# Changing a nanobody against a PadR transcription regulator

The target is a bacterial transcription regulator PadR N-terminal domain-containing protein: MPKEYLGEFEELVLTLVAALQEDAYGAAITDEIENRLKREVNLSAVHVTLYRLQDKGFIKSALGGATGERGGRRKRIYTVTSAGMAMLRAMKEARLDLWKMIPQLKTSGA

The starting nanobody, numbered sequentially along its chain, is: QVQLQESGGGLVQAGGSLRLSCAASGRTDEIIMTGWYRQAPGKEREFVATIVTKGFKDYADSVKGRFTISRDNAKNTVYLQMNSLKPEDTAVYYCAALDRYIDSGSFGIKEMAYWGQGTQVTVSS

All structures and binding effects here are computed predictions, not experimental measurements.

1. Does G105S damage the interface between this binder and the target? Yes, binding is predicted to suffer. Gly105, in the binder's CDR3 loop, makes a backbone-to-backbone hydrogen bond with target Asn42, whereas the serine variant has no reliable bound structure. Even a small side chain may crowd so close an approach. The starting design remains the template, the best design so far, on which each round builds.

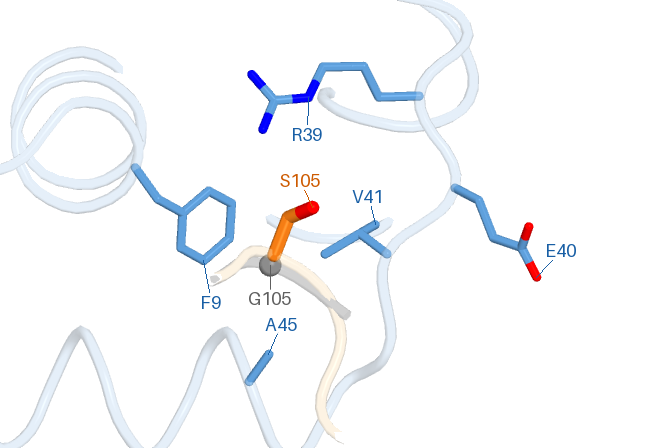
G105S is shown with the old side chain in gray, the new in orange, and target Phe9, Arg39, Glu40, Val41 and Ala45 in blue. Throughout, dashed lines are the polar contacts of just the one model drawn; only those that persist from model to model count as bonds in the text.

2. Does the T53A variant retain, exceed or fall short of the template's binding? It is predicted to exceed it. Thr53 in CDR2 only grazes target Tyr51, while alanine packs against it. A lone methyl group probably fits the aromatic ring more easily than a branched, polar side chain. T53A enters the template.

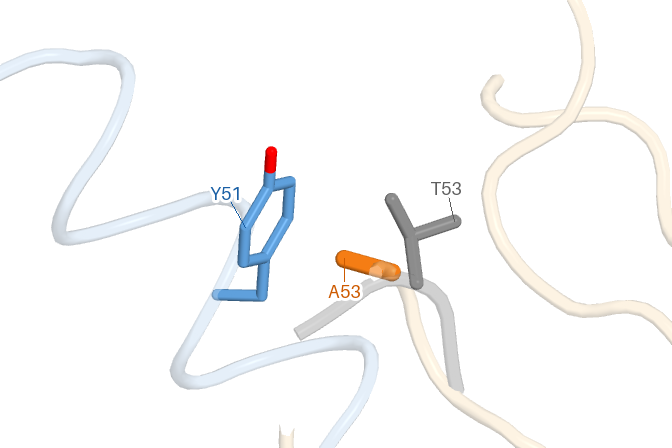
T53A is shown beside target Tyr51.

3. Is binding worse or better with G105W? Far worse, by prediction. The binder's Gly105 bonds to the backbone of target Asn42, but with tryptophan the complex cannot be modelled with confidence. The bulky indole plausibly holds the two backbones apart, and glycine stays.

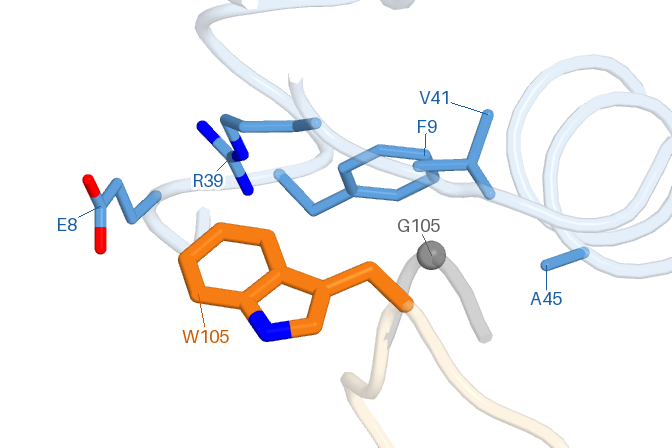
G105W is shown with target Glu8, Phe9, Arg39, Val41 and Ala45.

4. Does I32W + F56Y + R100E harm the interface? Yes, predicted binding suffers greatly. In the template, Ile32 of CDR1 packs against target Val48 and Tyr51, and Phe56 of CDR2 against target Leu43, Ser44 and His47. Arg100 of CDR3 has a backbone hydrogen bond to target Arg52 and a salt bridge to Asp55. Glutamate could turn that bridge into repulsion, but the variant has no dependable placement, and no single change can be blamed. None is kept.

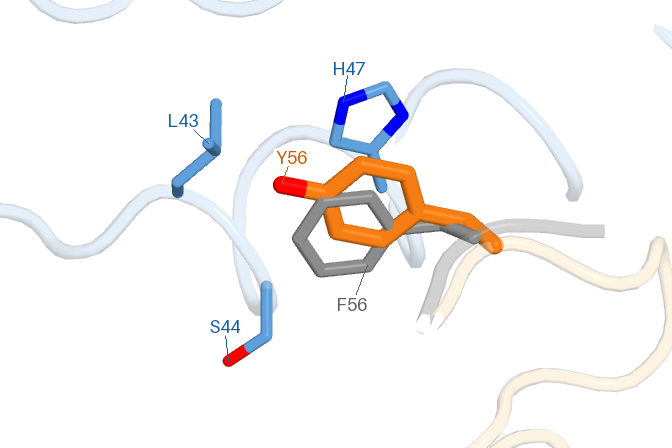
F56Y is laid onto the template's pose beside target Leu43, Ser44 and His47.

5. Does G105E match, beat or trail the template? It trails far behind in predicted binding and is dropped. Where the binder's glycine bonds to target Asn42, glutamate leaves no trustworthy complex. Crowding is again a likely cause, and nearby target Glu8 and Glu40 may also repel the new charge.

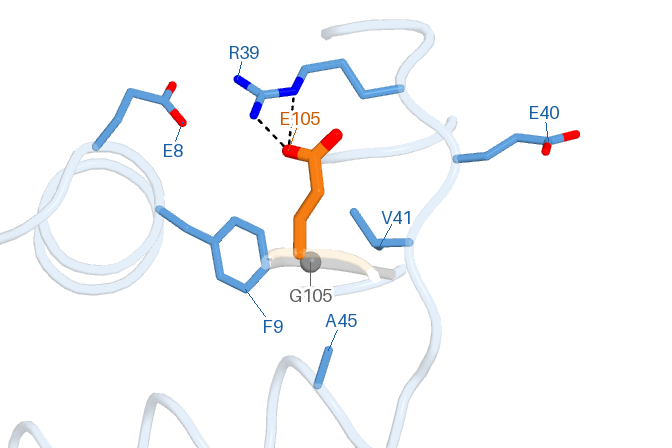
G105E is shown with target Glu8, Phe9, Arg39, Glu40, Val41 and Ala45.

6. Is binding worse or better with Y101F + G105Y + F107M? It is predicted to be far worse, so the template stands. In CDR3, Tyr101 brushes target Arg52, Gly105 and Phe107 bond through their backbones to target Asn42, and the phenylalanine rests on target Ala45 and Val48. The variant settles into no convincing position. Earlier rounds make the loss of glycine a suspect, though this one cannot separate the changes.

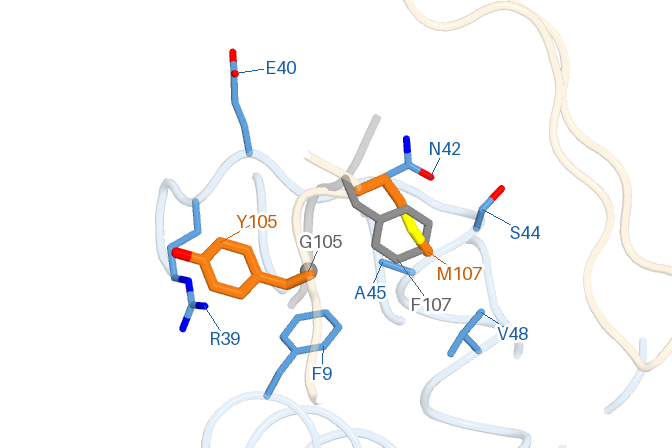
G105Y + F107M is shown with target Phe9, Arg39, Glu40, Asn42, Ser44, Ala45 and Val48.

7. Would D103Q damage the interface? Yes, binding is expected to suffer badly, with no reliable complex. Asp103 of CDR3 packs against target Gly7 and Phe9, hydrogen-bonds to the backbone of Glu8, Phe9 and Glu10, and forms a salt bridge with Arg52. A carboxylate suits the exposed amides at the start of a helix, apparently despite the like charge of target Glu10. Longer, neutral glutamine probably cannot fill that role, and aspartate stays.

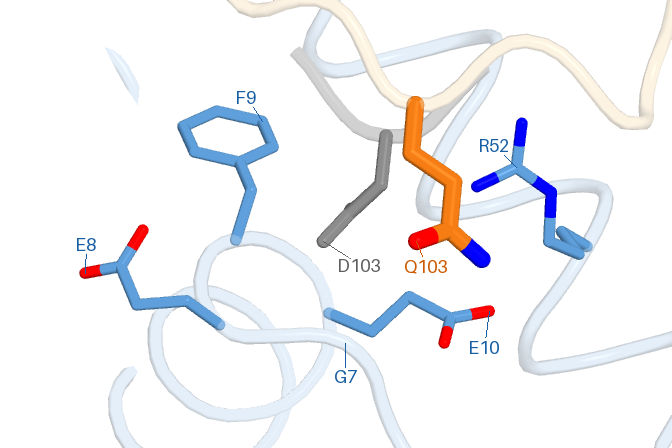
D103Q is laid onto the template's pose with target Gly7, Glu8, Phe9, Glu10 and Arg52.

8. Does F107V retain, exceed or fall short of the template's binding? It far exceeds it in the prediction. Valine keeps CDR3's backbone bond to target Asn42 and its packing on Ala45, but gives up Val48. Elsewhere, binder Thr50 gains a hydrogen bond to target Ser44, binder Val52 meets target Tyr51, and binder Lys54 forms a salt bridge with target Asp55, while CDR1's Ile32 and Met33 lose packing. The smaller side chain seems to let the nanobody reseat itself. F107V is carried forward.

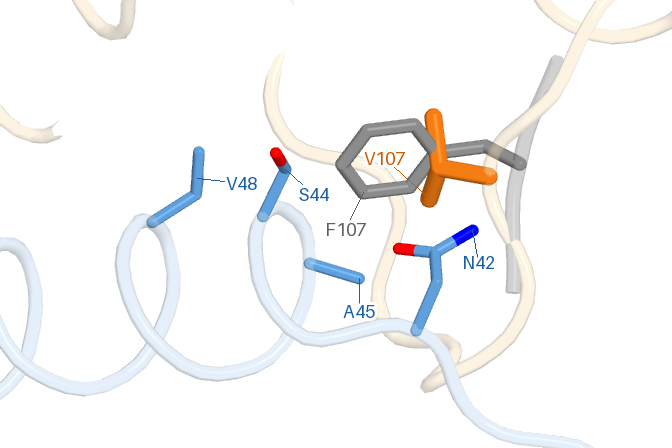
F107V is shown with target Asn42, Ser44, Ala45 and Val48.

9. Is binding worse or better with F56E? Far worse, as modelled, and the change is set aside. The binder's Phe56 now lies against target Leu43, Ser44, His47 and Tyr51, and the glutamate variant cannot be placed with confidence. In this template, a charged group presumably gains too little to repay the lost ring packing.

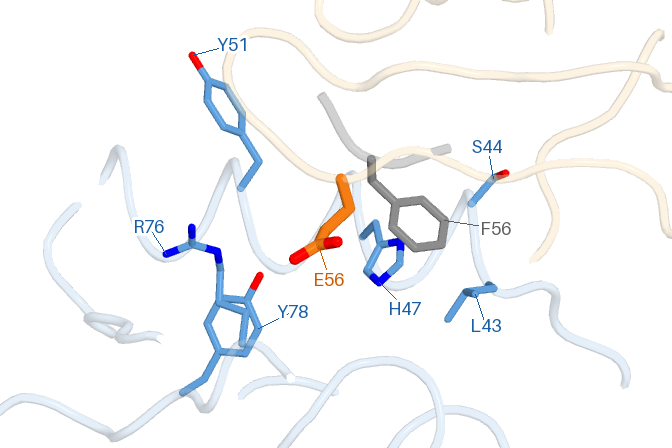
F56E is shown with target Leu43, Ser44, His47, Tyr51, Arg76 and Tyr78.

10. Does K54V harm the interface? Yes, predicted binding weakens. Valine preserves this CDR2 position's contact with target Tyr51 but cannot form the salt bridge to Asp55, and binder Phe56 loses its packing against target Ser44 and Tyr51. These losses, with nothing in exchange, probably explain the decline. The template is unchanged.

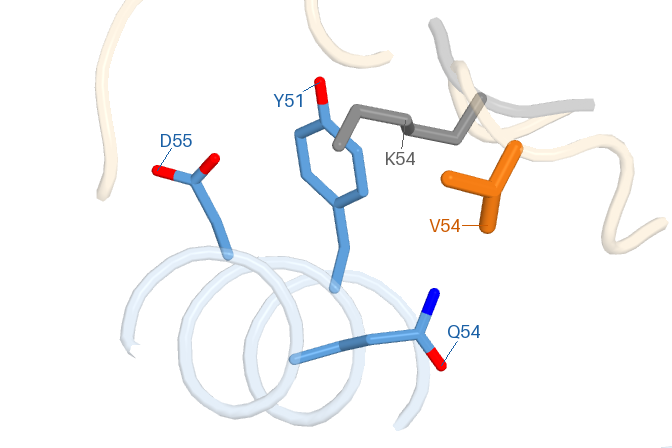
K54V is shown with target Tyr51, Gln54 and Asp55.

11. Does Y101Q + S106G + G108Y match, beat or trail the template? It is predicted to trail by a wide margin and is discarded. Binder Tyr101 now packs among target Glu10, Val48, Thr49 and Arg52 and hydrogen-bonds to Thr49. Binder Ser106 touches target Glu40, while binder Gly108 has no steady partner. The variant gives no credible bound structure. Losing the tyrosine ring may be costly, but the other changes could also reshape CDR3.

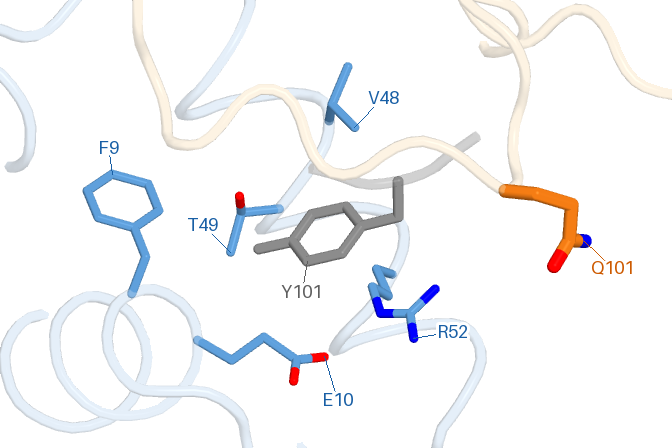
Y101Q is laid onto the template's pose with target Phe9, Glu10, Val48, Thr49 and Arg52.

12. Is binding worse or better with S106Y? Neither; it is predicted to stay about the same. Ser106 of CDR3 packs against target Glu40, and tyrosine extends that contact to Val41 and Asn42. Touching more of this target loop brings no evident benefit, so serine remains.

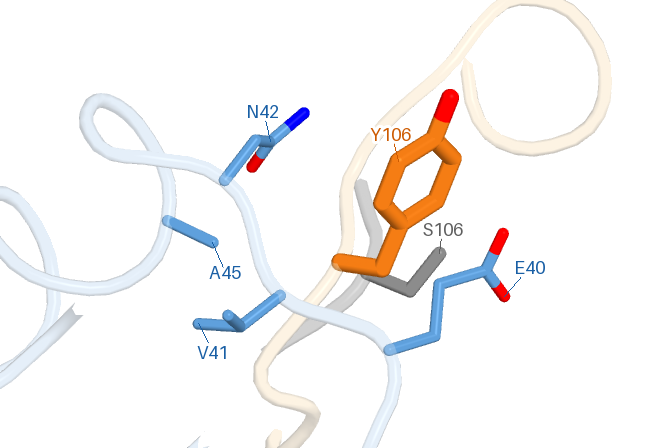
S106Y is shown with target Glu40, Val41, Asn42 and Ala45.

13. Would G105P damage the interface? Yes, binding is expected to suffer. Proline keeps the backbone bond to target Asn42 and adds packing on Phe9 and Val41, and CDR1's Ile32 and Met33 regain contacts. However, binder Lys54 loses its bridge to target Asp55, binder Phe56 leaves target Tyr51, and binder Tyr101 leaves target Glu10. Making room for the ring seems to shift the binder unfavorably. Glycine is kept.

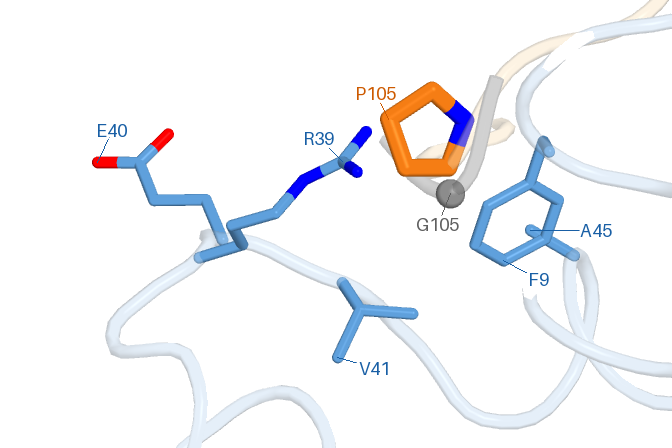
G105P is shown with target Phe9, Arg39, Glu40, Val41 and Ala45.

14. Does F56M + S104D + G105K retain, exceed or fall short of the template's binding? It falls far short in the prediction, with no dependable complex. The binder gives up the Phe56 ring that lies along the target helix, puts a charge where its Ser104 skims target Phe9 and Ala45, and replaces the glycine bonded to target Asn42. Any of these could contribute, and none is adopted.

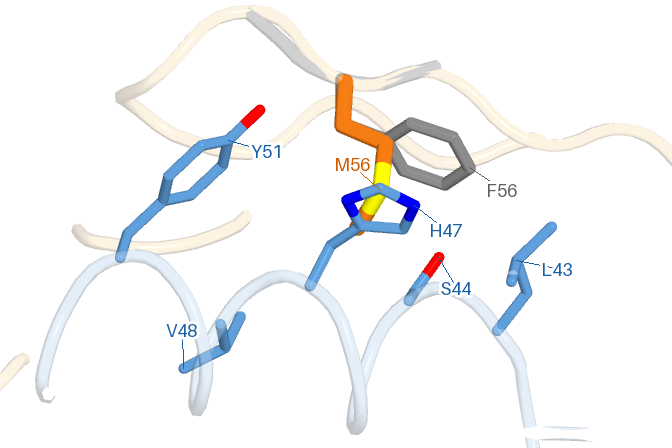
F56M is laid onto the template's pose with target Leu43, Ser44, His47, Val48 and Tyr51.

15. Is binding worse or better with T28I? Neither; computed binding is essentially unchanged. This CDR1 position makes no lasting target contact as threonine or isoleucine, which probably explains the indifference. The template keeps threonine.

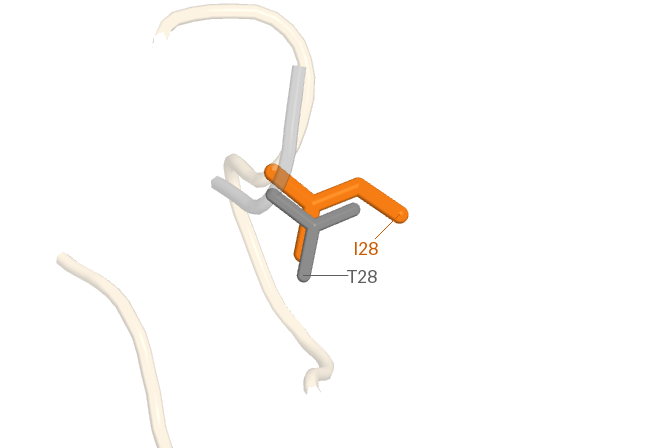
T28I is shown with no target residue close enough to draw.

16. Does M33L + K54N + F56E harm the interface? No, it is predicted to benefit binding. Binder Leu33 packs against target Val48, which methionine only brushed. Binder Asn54 gives up the bridge to target Asp55 but keeps Tyr51, adding a backbone hydrogen bond to Arg76 and a hydrogen bond to Tyr78. Binder Glu56 leaves target Leu43, Ser44 and Tyr51, packs against His47 and Arg76, and also bonds to Tyr78. Binder Ile32 regains target Val48 and Tyr51, and binder Val52 trades target Val48 for His47. Since F56E alone fares badly, its companions probably help it engage the target's strand, though their separate shares are unknown. All three enter the template.

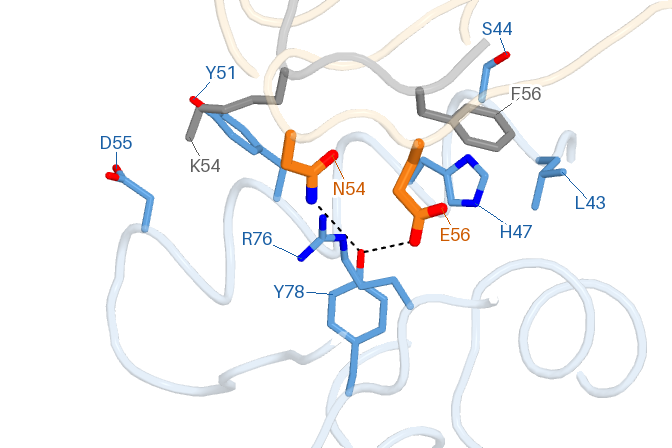
K54N + F56E is shown with target Leu43, Ser44, His47, Tyr51, Asp55, Arg76 and Tyr78.

17. Does S104T match, beat or trail the template? It trails in predicted binding and is not kept. Ser104 of CDR3 lightly touches target Phe9, Ala45 and Thr49, while threonine grazes only Phe9. Such faint contacts do not explain the loss.

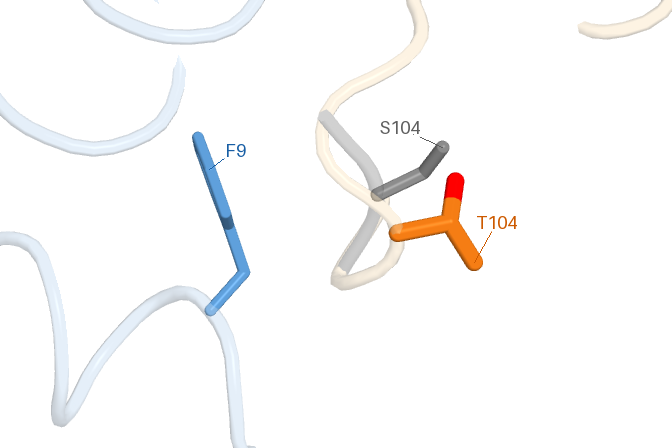
S104T is shown beside target Phe9.

18. Is binding worse or better with K57G? Neither; it is expected to stay about level. Both lysine and glycine at this CDR2 position scarcely reach target Leu43 and His47. Binder Glu56 gains a salt bridge to target Arg76 but loses its hydrogen bond to Tyr78, effects that may cancel. Lysine stays.

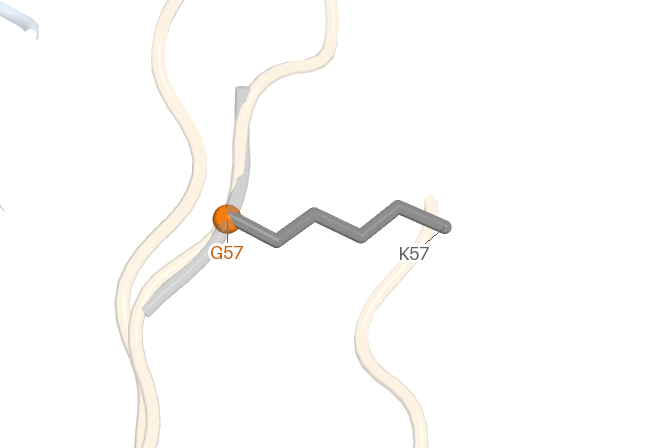
K57G is shown with no target residue near enough to draw.

The best design overall comes from round 16 and carries M33L + T53A + K54N + F56E + F107V. Its interface is modelled with confidence, and its predicted binding is far better than that of the start: QVQLQESGGGLVQAGGSLRLSCAASGRTDEIILTGWYRQAPGKEREFVATIVANGEKDYADSVKGRFTISRDNAKNTVYLQMNSLKPEDTAVYYCAALDRYIDSGSVGIKEMAYWGQGTQVTVSS

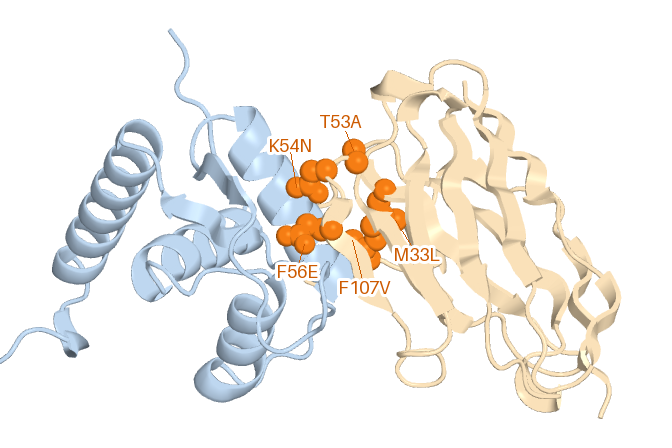
The final complex shows the target in pale blue and the binder in pale orange, with side chains that differ from the start as orange spheres.

For this target, the predictions favor a CDR3 with aspartate at 103 to meet the backbone of target Glu8 to Glu10, and with glycine at 105 and a compact valine at 107 bonding through their backbones to target Asn42. Binder Tyr101 lies against target Thr49 and Arg52, although it is never changed alone. Along the target helix bearing His47, Val48 and Tyr51, the favored design presents aliphatic side chains from Ile32, Leu33, Val52, Ala53 and Leu98, while its Thr50 and Asp58 hydrogen-bond to target Ser44. Polar Asn54 and Glu56, introduced into the binder together with Leu33, reach target Arg76 and Tyr78.

The predictions disfavor every tested replacement of binder Gly105, glutamine at 103, threonine at 104, and giving up the salt bridge at 54 or the ring at 56 without new contacts in return. Binder positions 28, 57 and 106 tolerate the changes tried, with no predicted gain.